A glutamate on a helix of ACL146Cp, a protein from Saccharomycetales, stood out at the binding site: it was an acidic side chain among mostly nonpolar neighbours, and in the starting model it made hydrogen bonds to both CDR1 and CDR3 of a nanobody. Nearby, a target strand paired with the CDR3 backbone.

Target sequence: MSAEQVATKYTQLQGELEELVVTRQKLETQLQENKIVNEELQALQPETQVYKLTGGVLLPVEQEEAEGNVSKRLEFIEGEIRRCEQNIKQKQEEMEGARAALVKLRG

Starting nanobody: EVQLVESGGGLVQPGRSLTLSCAASGFTVSNHIMGWYRQAPGKQRELVAAIEDDSIKYADSVKGRFTISRDNAKNSIYLQMNSLRPEDTALYYCAAGPGNSWFVLYWGQGTQVTVSS

All structures and binding effects here were computed rather than measured, and may be mistaken. Numbering runs sequentially along each chain, without an antibody scheme. Each swap was made on the baseline, meaning the best design up to that step, and compared with it.

## Step 1: L105Q

Leu105, in the binder's CDR3, rested against target Glu40, Leu41, Leu44 and Val50. With glutamine in its place, predicted binding was weaker. The variant could not be placed reliably on the target, so its contacts were unknown. A polar amide probably suited this largely hydrophobic patch less well than leucine did.

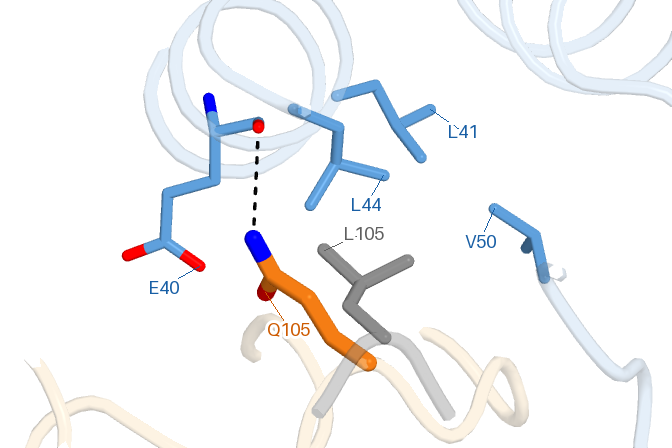
L105Q beside target Glu40, Leu41, Leu44 and Val50, with the old side chain in gray, the new one in orange and target residues in blue. Only one of the repeated predictions is pictured each time, with dashes for its possible hydrogen bonds; the text follows the consensus of the predictions, so the two can differ.

## Step 2: L105R

The same leucine was swapped for arginine, putting a positive charge near target Glu40 and its nonpolar neighbours. The swap was computed to be unfavorable, and leucine stayed. No dependable arrangement of the complex emerged. Any attraction to the glutamate was likely outweighed by the cost of burying a charge among aliphatic side chains.

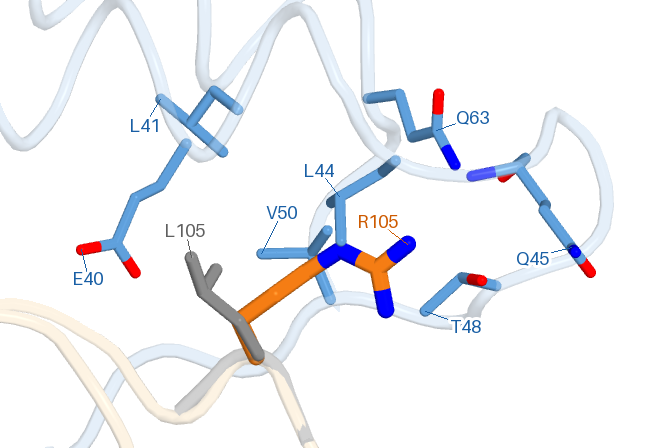
L105R laid onto the earlier design's pose, near target Glu40, Leu41, Leu44 and Val50.

## Step 3: D53G

Asp53, in the binder's CDR2, had no lasting contact with the target and was changed to glycine. The predicted effect was positive, and D53G entered the baseline. Glycine made no steady contact either, while binder Trp102 stopped leaning on target Leu53. The contacts did not explain the gain; lost negative charge or a freer loop backbone may have contributed.

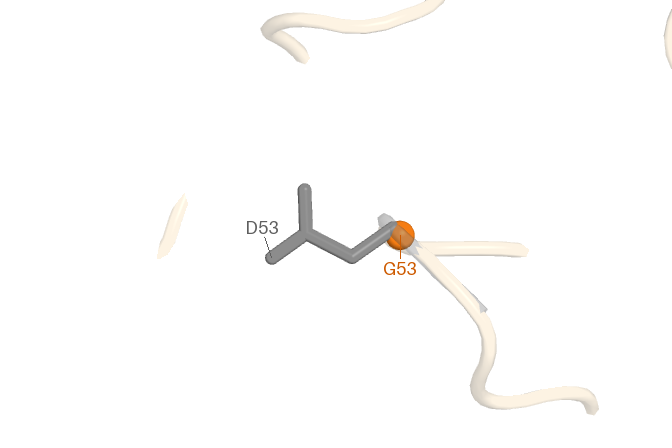
D53G, with no target residue close enough to be drawn.

## Step 4: G99R

Arginine replaced binder Gly99, a CDR3 residue that did not consistently touch the target. This swap was expected to enhance affinity and was carried forward with D53G. Arg99 only grazed target Val37, which seemed too little to account for the result. A less flexible loop or a more positive binder were possible reasons.

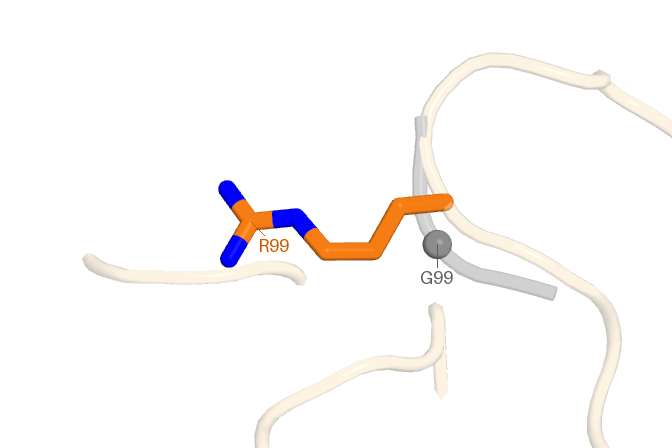
G99R in close-up, where no target residue lay near enough to show.

## Step 5: H32Y

His32, in the binder's CDR1, lay against target Glu40 and made a hydrogen bond to it. Changing it to tyrosine left predicted binding much weaker, so the baseline held. The variant's position on the target was uncertain. Tyrosine can also donate a hydrogen bond, but its longer reach probably did not fit the spacing to the glutamate.

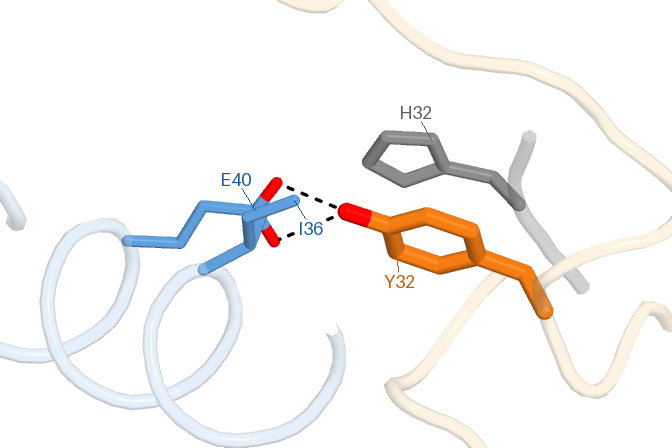
H32Y with target Ile36 and Glu40.

## Step 6: P98L

Binder Pro98, in CDR3, sat on the target helix at Val37 and Glu40 and was swapped for leucine. The predicted effect was strongly negative, and proline was kept.

Leu98 retained those partners and reached target Leu41. Binder Tyr37 and Leu47 met target Leu53, and binder Asn100 gained a backbone hydrogen bond to target Arg73. However, binder Ser101 and Phe103 left target Val37, and binder Trp102 left target Lys52. Proline's rigid ring may have maintained a loop shape that mattered more than the added contacts.

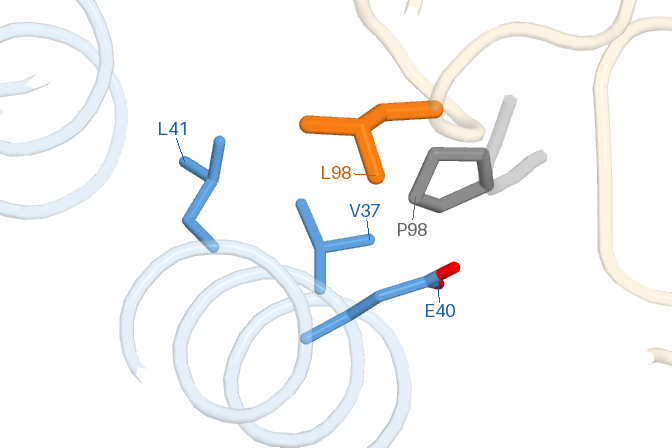
P98L against target Val37, Glu40 and Leu41.

## Step 7: L105F

Phenylalanine was tried in place of binder Leu105, which in this baseline touched target Glu40, Leu44 and Val50. The variant was expected to be a weaker binder and was set aside. Its ring covered the same residues plus target Leu41, but binder Pro98 lost contact with target Glu40. Taken with glutamine and arginine, this suggested that the patch preferred leucine's size and shape as well as its nonpolar character.

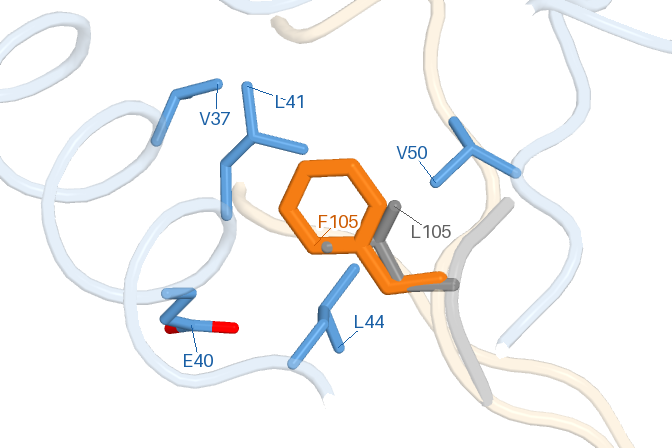
L105F among target Val37, Glu40, Leu41, Leu44 and Val50.

## Step 8: Y106K

Tyr106, in the binder's CDR3, hydrogen-bonded to target Glu40 and lay across that residue and Leu44. A swap to lysine was expected to reduce affinity sharply, and it was not retained. The modelled complex was too uncertain for contacts to be read. Although lysine could in principle pair with the glutamate, it probably could not replace a flat ring carrying a well-positioned hydroxyl.

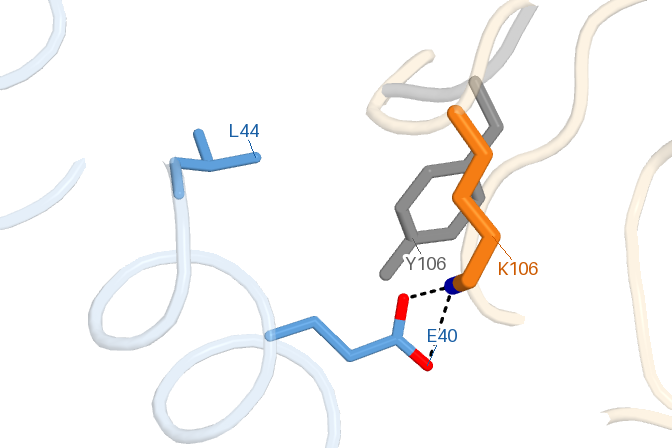
Y106K next to target Glu40 and Leu44.

## Step 9: F103I

Binder Phe103, in CDR3, nestled between the target's helices and strand, touching Val37, Val50, Lys52, Ala66 and Val70. Isoleucine here was computed to be highly unfavorable, leaving the baseline unchanged. No trustworthy binding geometry was found. The smaller, branched side chain was still hydrophobic, but it likely could not span the space that the ring had filled.

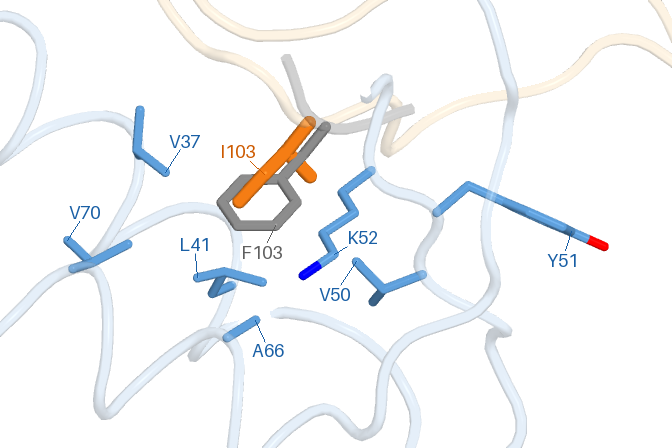
F103I surrounded by target residues including Val37, Val50, Lys52, Ala66 and Val70.

## Step 10: S101I

Ser101, a binder CDR3 residue in contact with target Val37, became isoleucine. Predicted binding was essentially unchanged, and the baseline kept serine.

Ile101 only brushed target Val37, Val70 and Arg73. Binder Asn100 gained a backbone hydrogen bond to target Arg73, and binder Trp102 shifted its packing from target Lys52 to Leu53. Binder Pro98 and Phe103 lost touch with target Glu40 and Val37, respectively. These gains and losses may have roughly cancelled.

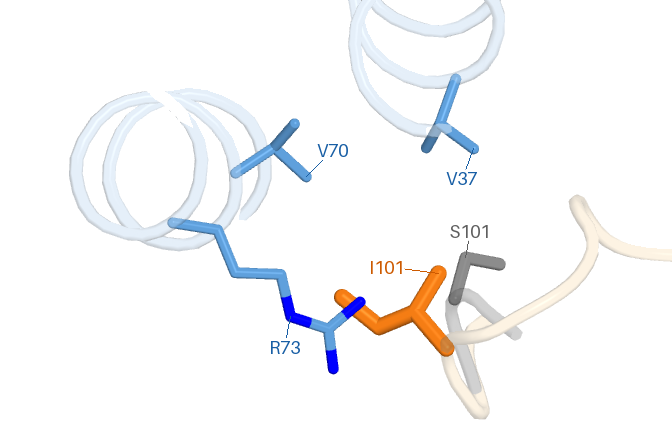
S101I near target Val37, Val70 and Arg73.

## Step 11: V104M

Val104, in the binder's CDR3, shared a backbone hydrogen bond with target Tyr51 and touched target Leu58. The methionine variant was expected to be a far weaker binder and was dropped. It could not be positioned with confidence. Valine's short, beta-branched side chain favors an extended backbone, so flexible methionine may have supported the strand pairing less well.

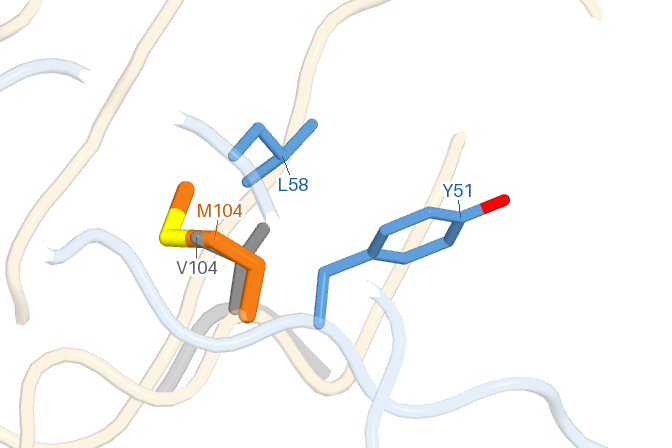
V104M alongside target Tyr51 and Leu58.

## Step 12: W102E

Binder Trp102, in CDR3, rested on target Lys52 and hydrogen-bonded, backbone to backbone, with target Leu53. It was swapped for glutamate. Predicted binding was stronger, and W102E joined D53G+G99R in the baseline.

Glu102 preserved both interactions and added a salt bridge to target Arg73, while binder Ser101 came away from target Val37. The new charge pair was the likeliest source of the gain. The large indole ring was apparently not needed to hold the backbone pairing.

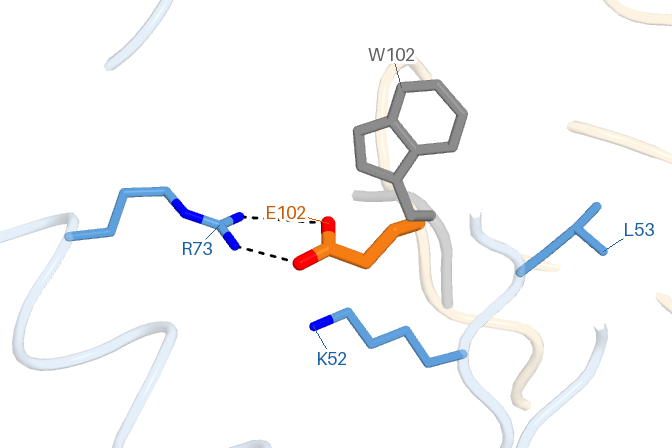
W102E with target Lys52, Leu53 and Arg73.

## Step 13: F103I

Isoleucine was tried again at binder position 103, now next to Glu102, where phenylalanine touched target Val37, Ala66 and Val70. The predicted effect was again strongly negative, and phenylalanine remained. As before, the variant had no reliable placement. The same result in both backgrounds suggested that the preference for the ring did not depend on its neighbour.

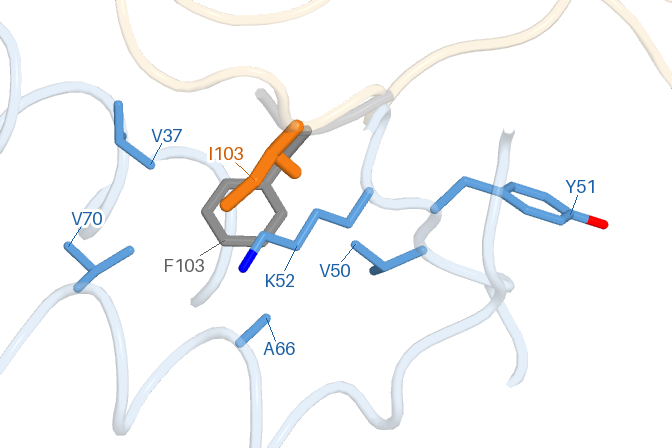
F103I with nearby target residues including Val37, Tyr51, Ala66 and Val70.

## Step 14: H32A

Binder His32, still touching and hydrogen-bonded to target Glu40, was cut back to alanine. This was computed to be very unfavorable, so histidine stayed.

Ala32 made no persistent contact with the target. Binder Leu105 also lost target Leu44, although binder Phe103 picked up target Lys52 and Val61. Since both a larger and a smaller residue fared badly, histidine probably offered a hydrogen-bonding group at a suitable distance from the glutamate.

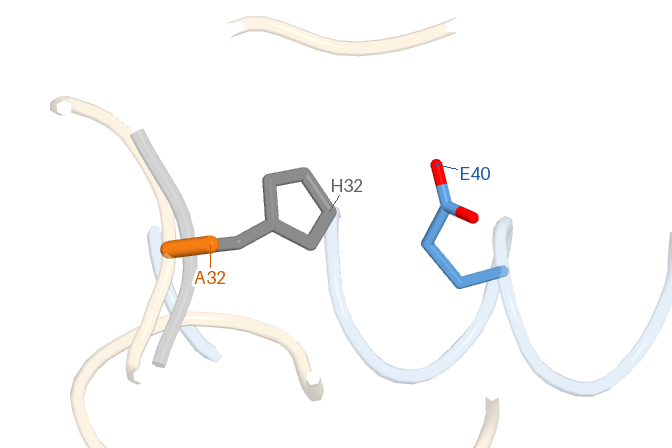
H32A opposite target Glu40.

## Step 15: V104Y

Tyrosine replaced binder Val104, whose steady link to the target in this baseline was its backbone hydrogen bond with Tyr51. The swap was expected to reduce affinity greatly and was not adopted.

Tyr104 kept that bond and reached target Leu58, but the binder's framework Arg45 lost its own contact with that leucine. Binder Phe103 left target Val37 and gained Val50, Lys52 and Val61, and binder Tyr106 no longer lay against target Glu40. The bulky ring seemed to disturb its surroundings, which, like the methionine result, pointed to a need for a compact residue.

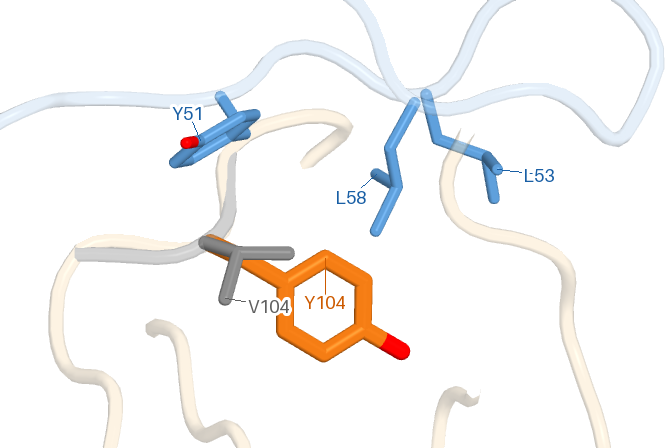
V104Y beside target Tyr51, Leu53 and Leu58.

## Step 16: F103N

Binder Phe103, seated against target Val37, Ala66 and Val70, was exchanged for asparagine. Predicted binding was far weaker, and the baseline stood. Asn103 made only glancing contact with target Val37, Leu41, Val50, Tyr51, Ala66 and Val70. Like isoleucine, it probably underfilled the pocket, and it also brought a polar group into nonpolar surroundings.

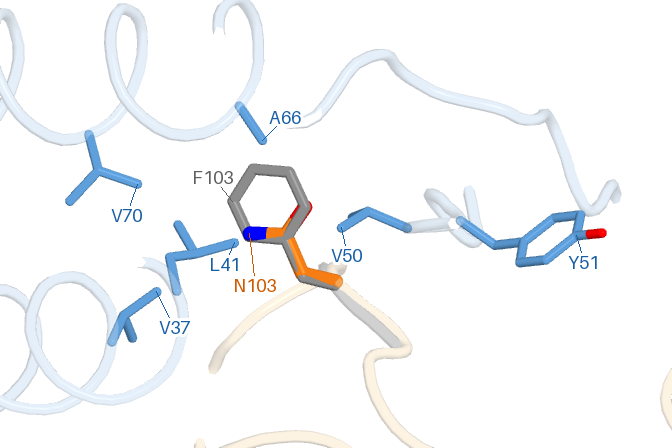
F103N amid target Val37, Leu41, Val50, Tyr51, Ala66 and Val70.

## Step 17: Y106W

Binder Tyr106, which covered target Glu40 and Leu44 and hydrogen-bonded to the glutamate, became tryptophan. The predicted effect was negative, and tyrosine was retained.

Trp106 merely skimmed both residues and lacked the hydrogen bond. Binder His32 lost its packing against target Glu40, while binder Ser101 regained target Val37. The penalty was milder than that of lysine on its earlier baseline, so an aromatic ring may have preserved part of tyrosine's role.

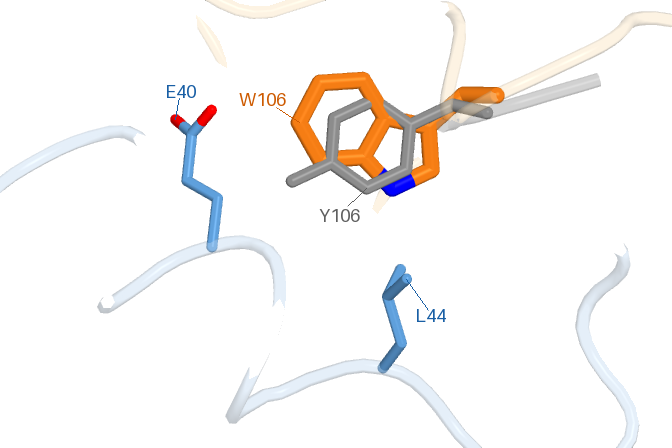
Y106W facing target Glu40 and Leu44.

## The final baseline

The highest-ranked variant carried D53G+G99R+W102E. It was expected to be a much stronger binder than the starting nanobody, though confidence in its modelled interface was only moderate.

Final nanobody: EVQLVESGGGLVQPGRSLTLSCAASGFTVSNHIMGWYRQAPGKQRELVAAIEGDSIKYADSVKGRFTISRDNAKNSIYLQMNSLRPEDTALYYCAAGPRNSEFVLYWGQGTQVTVSS

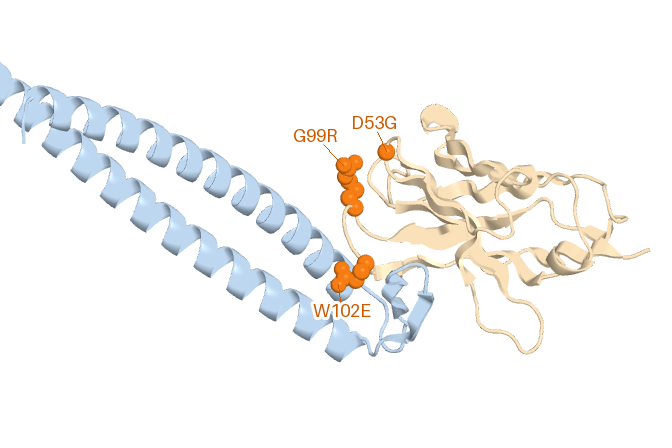
The whole final complex, with the target in pale blue, the binder in pale orange and the side chains that differ from the start as orange spheres.

## What the predictions favored

The predictions favored an interface carried mainly by CDR3, with target Glu40 hydrogen-bonded by binder Tyr106 and by His32 from CDR1. The target's nonpolar surface was best matched by an aromatic Phe103 against its Val37, Ala66 and Val70, and by a medium-sized aliphatic Leu105 against its Leu44 and Val50. In the binder, rigid Pro98 and compact Val104 were preferred, probably because they shaped a loop whose backbone paired with target Tyr51 and Leu53. Binder position 102 benefited from an acidic side chain within reach of target Arg73.

Binder Gly53 and Arg99 were also favored, for reasons the contacts did not reveal, and position 101 accepted serine or isoleucine. The binder's framework Tyr37, Arg45 and Trp107 gathered around target Leu58, and its Asn100 hydrogen-bonded to target Glu33, but none of these was varied.

The binder swaps to avoid, according to the predictions, were polar or smaller residues at 103, polar, charged or bulkier ones at 105, larger ones at 104, and the loss of His32, Pro98 or Tyr106. Extra contacts from a bigger side chain were a poor guide when neighbouring residues lost their own.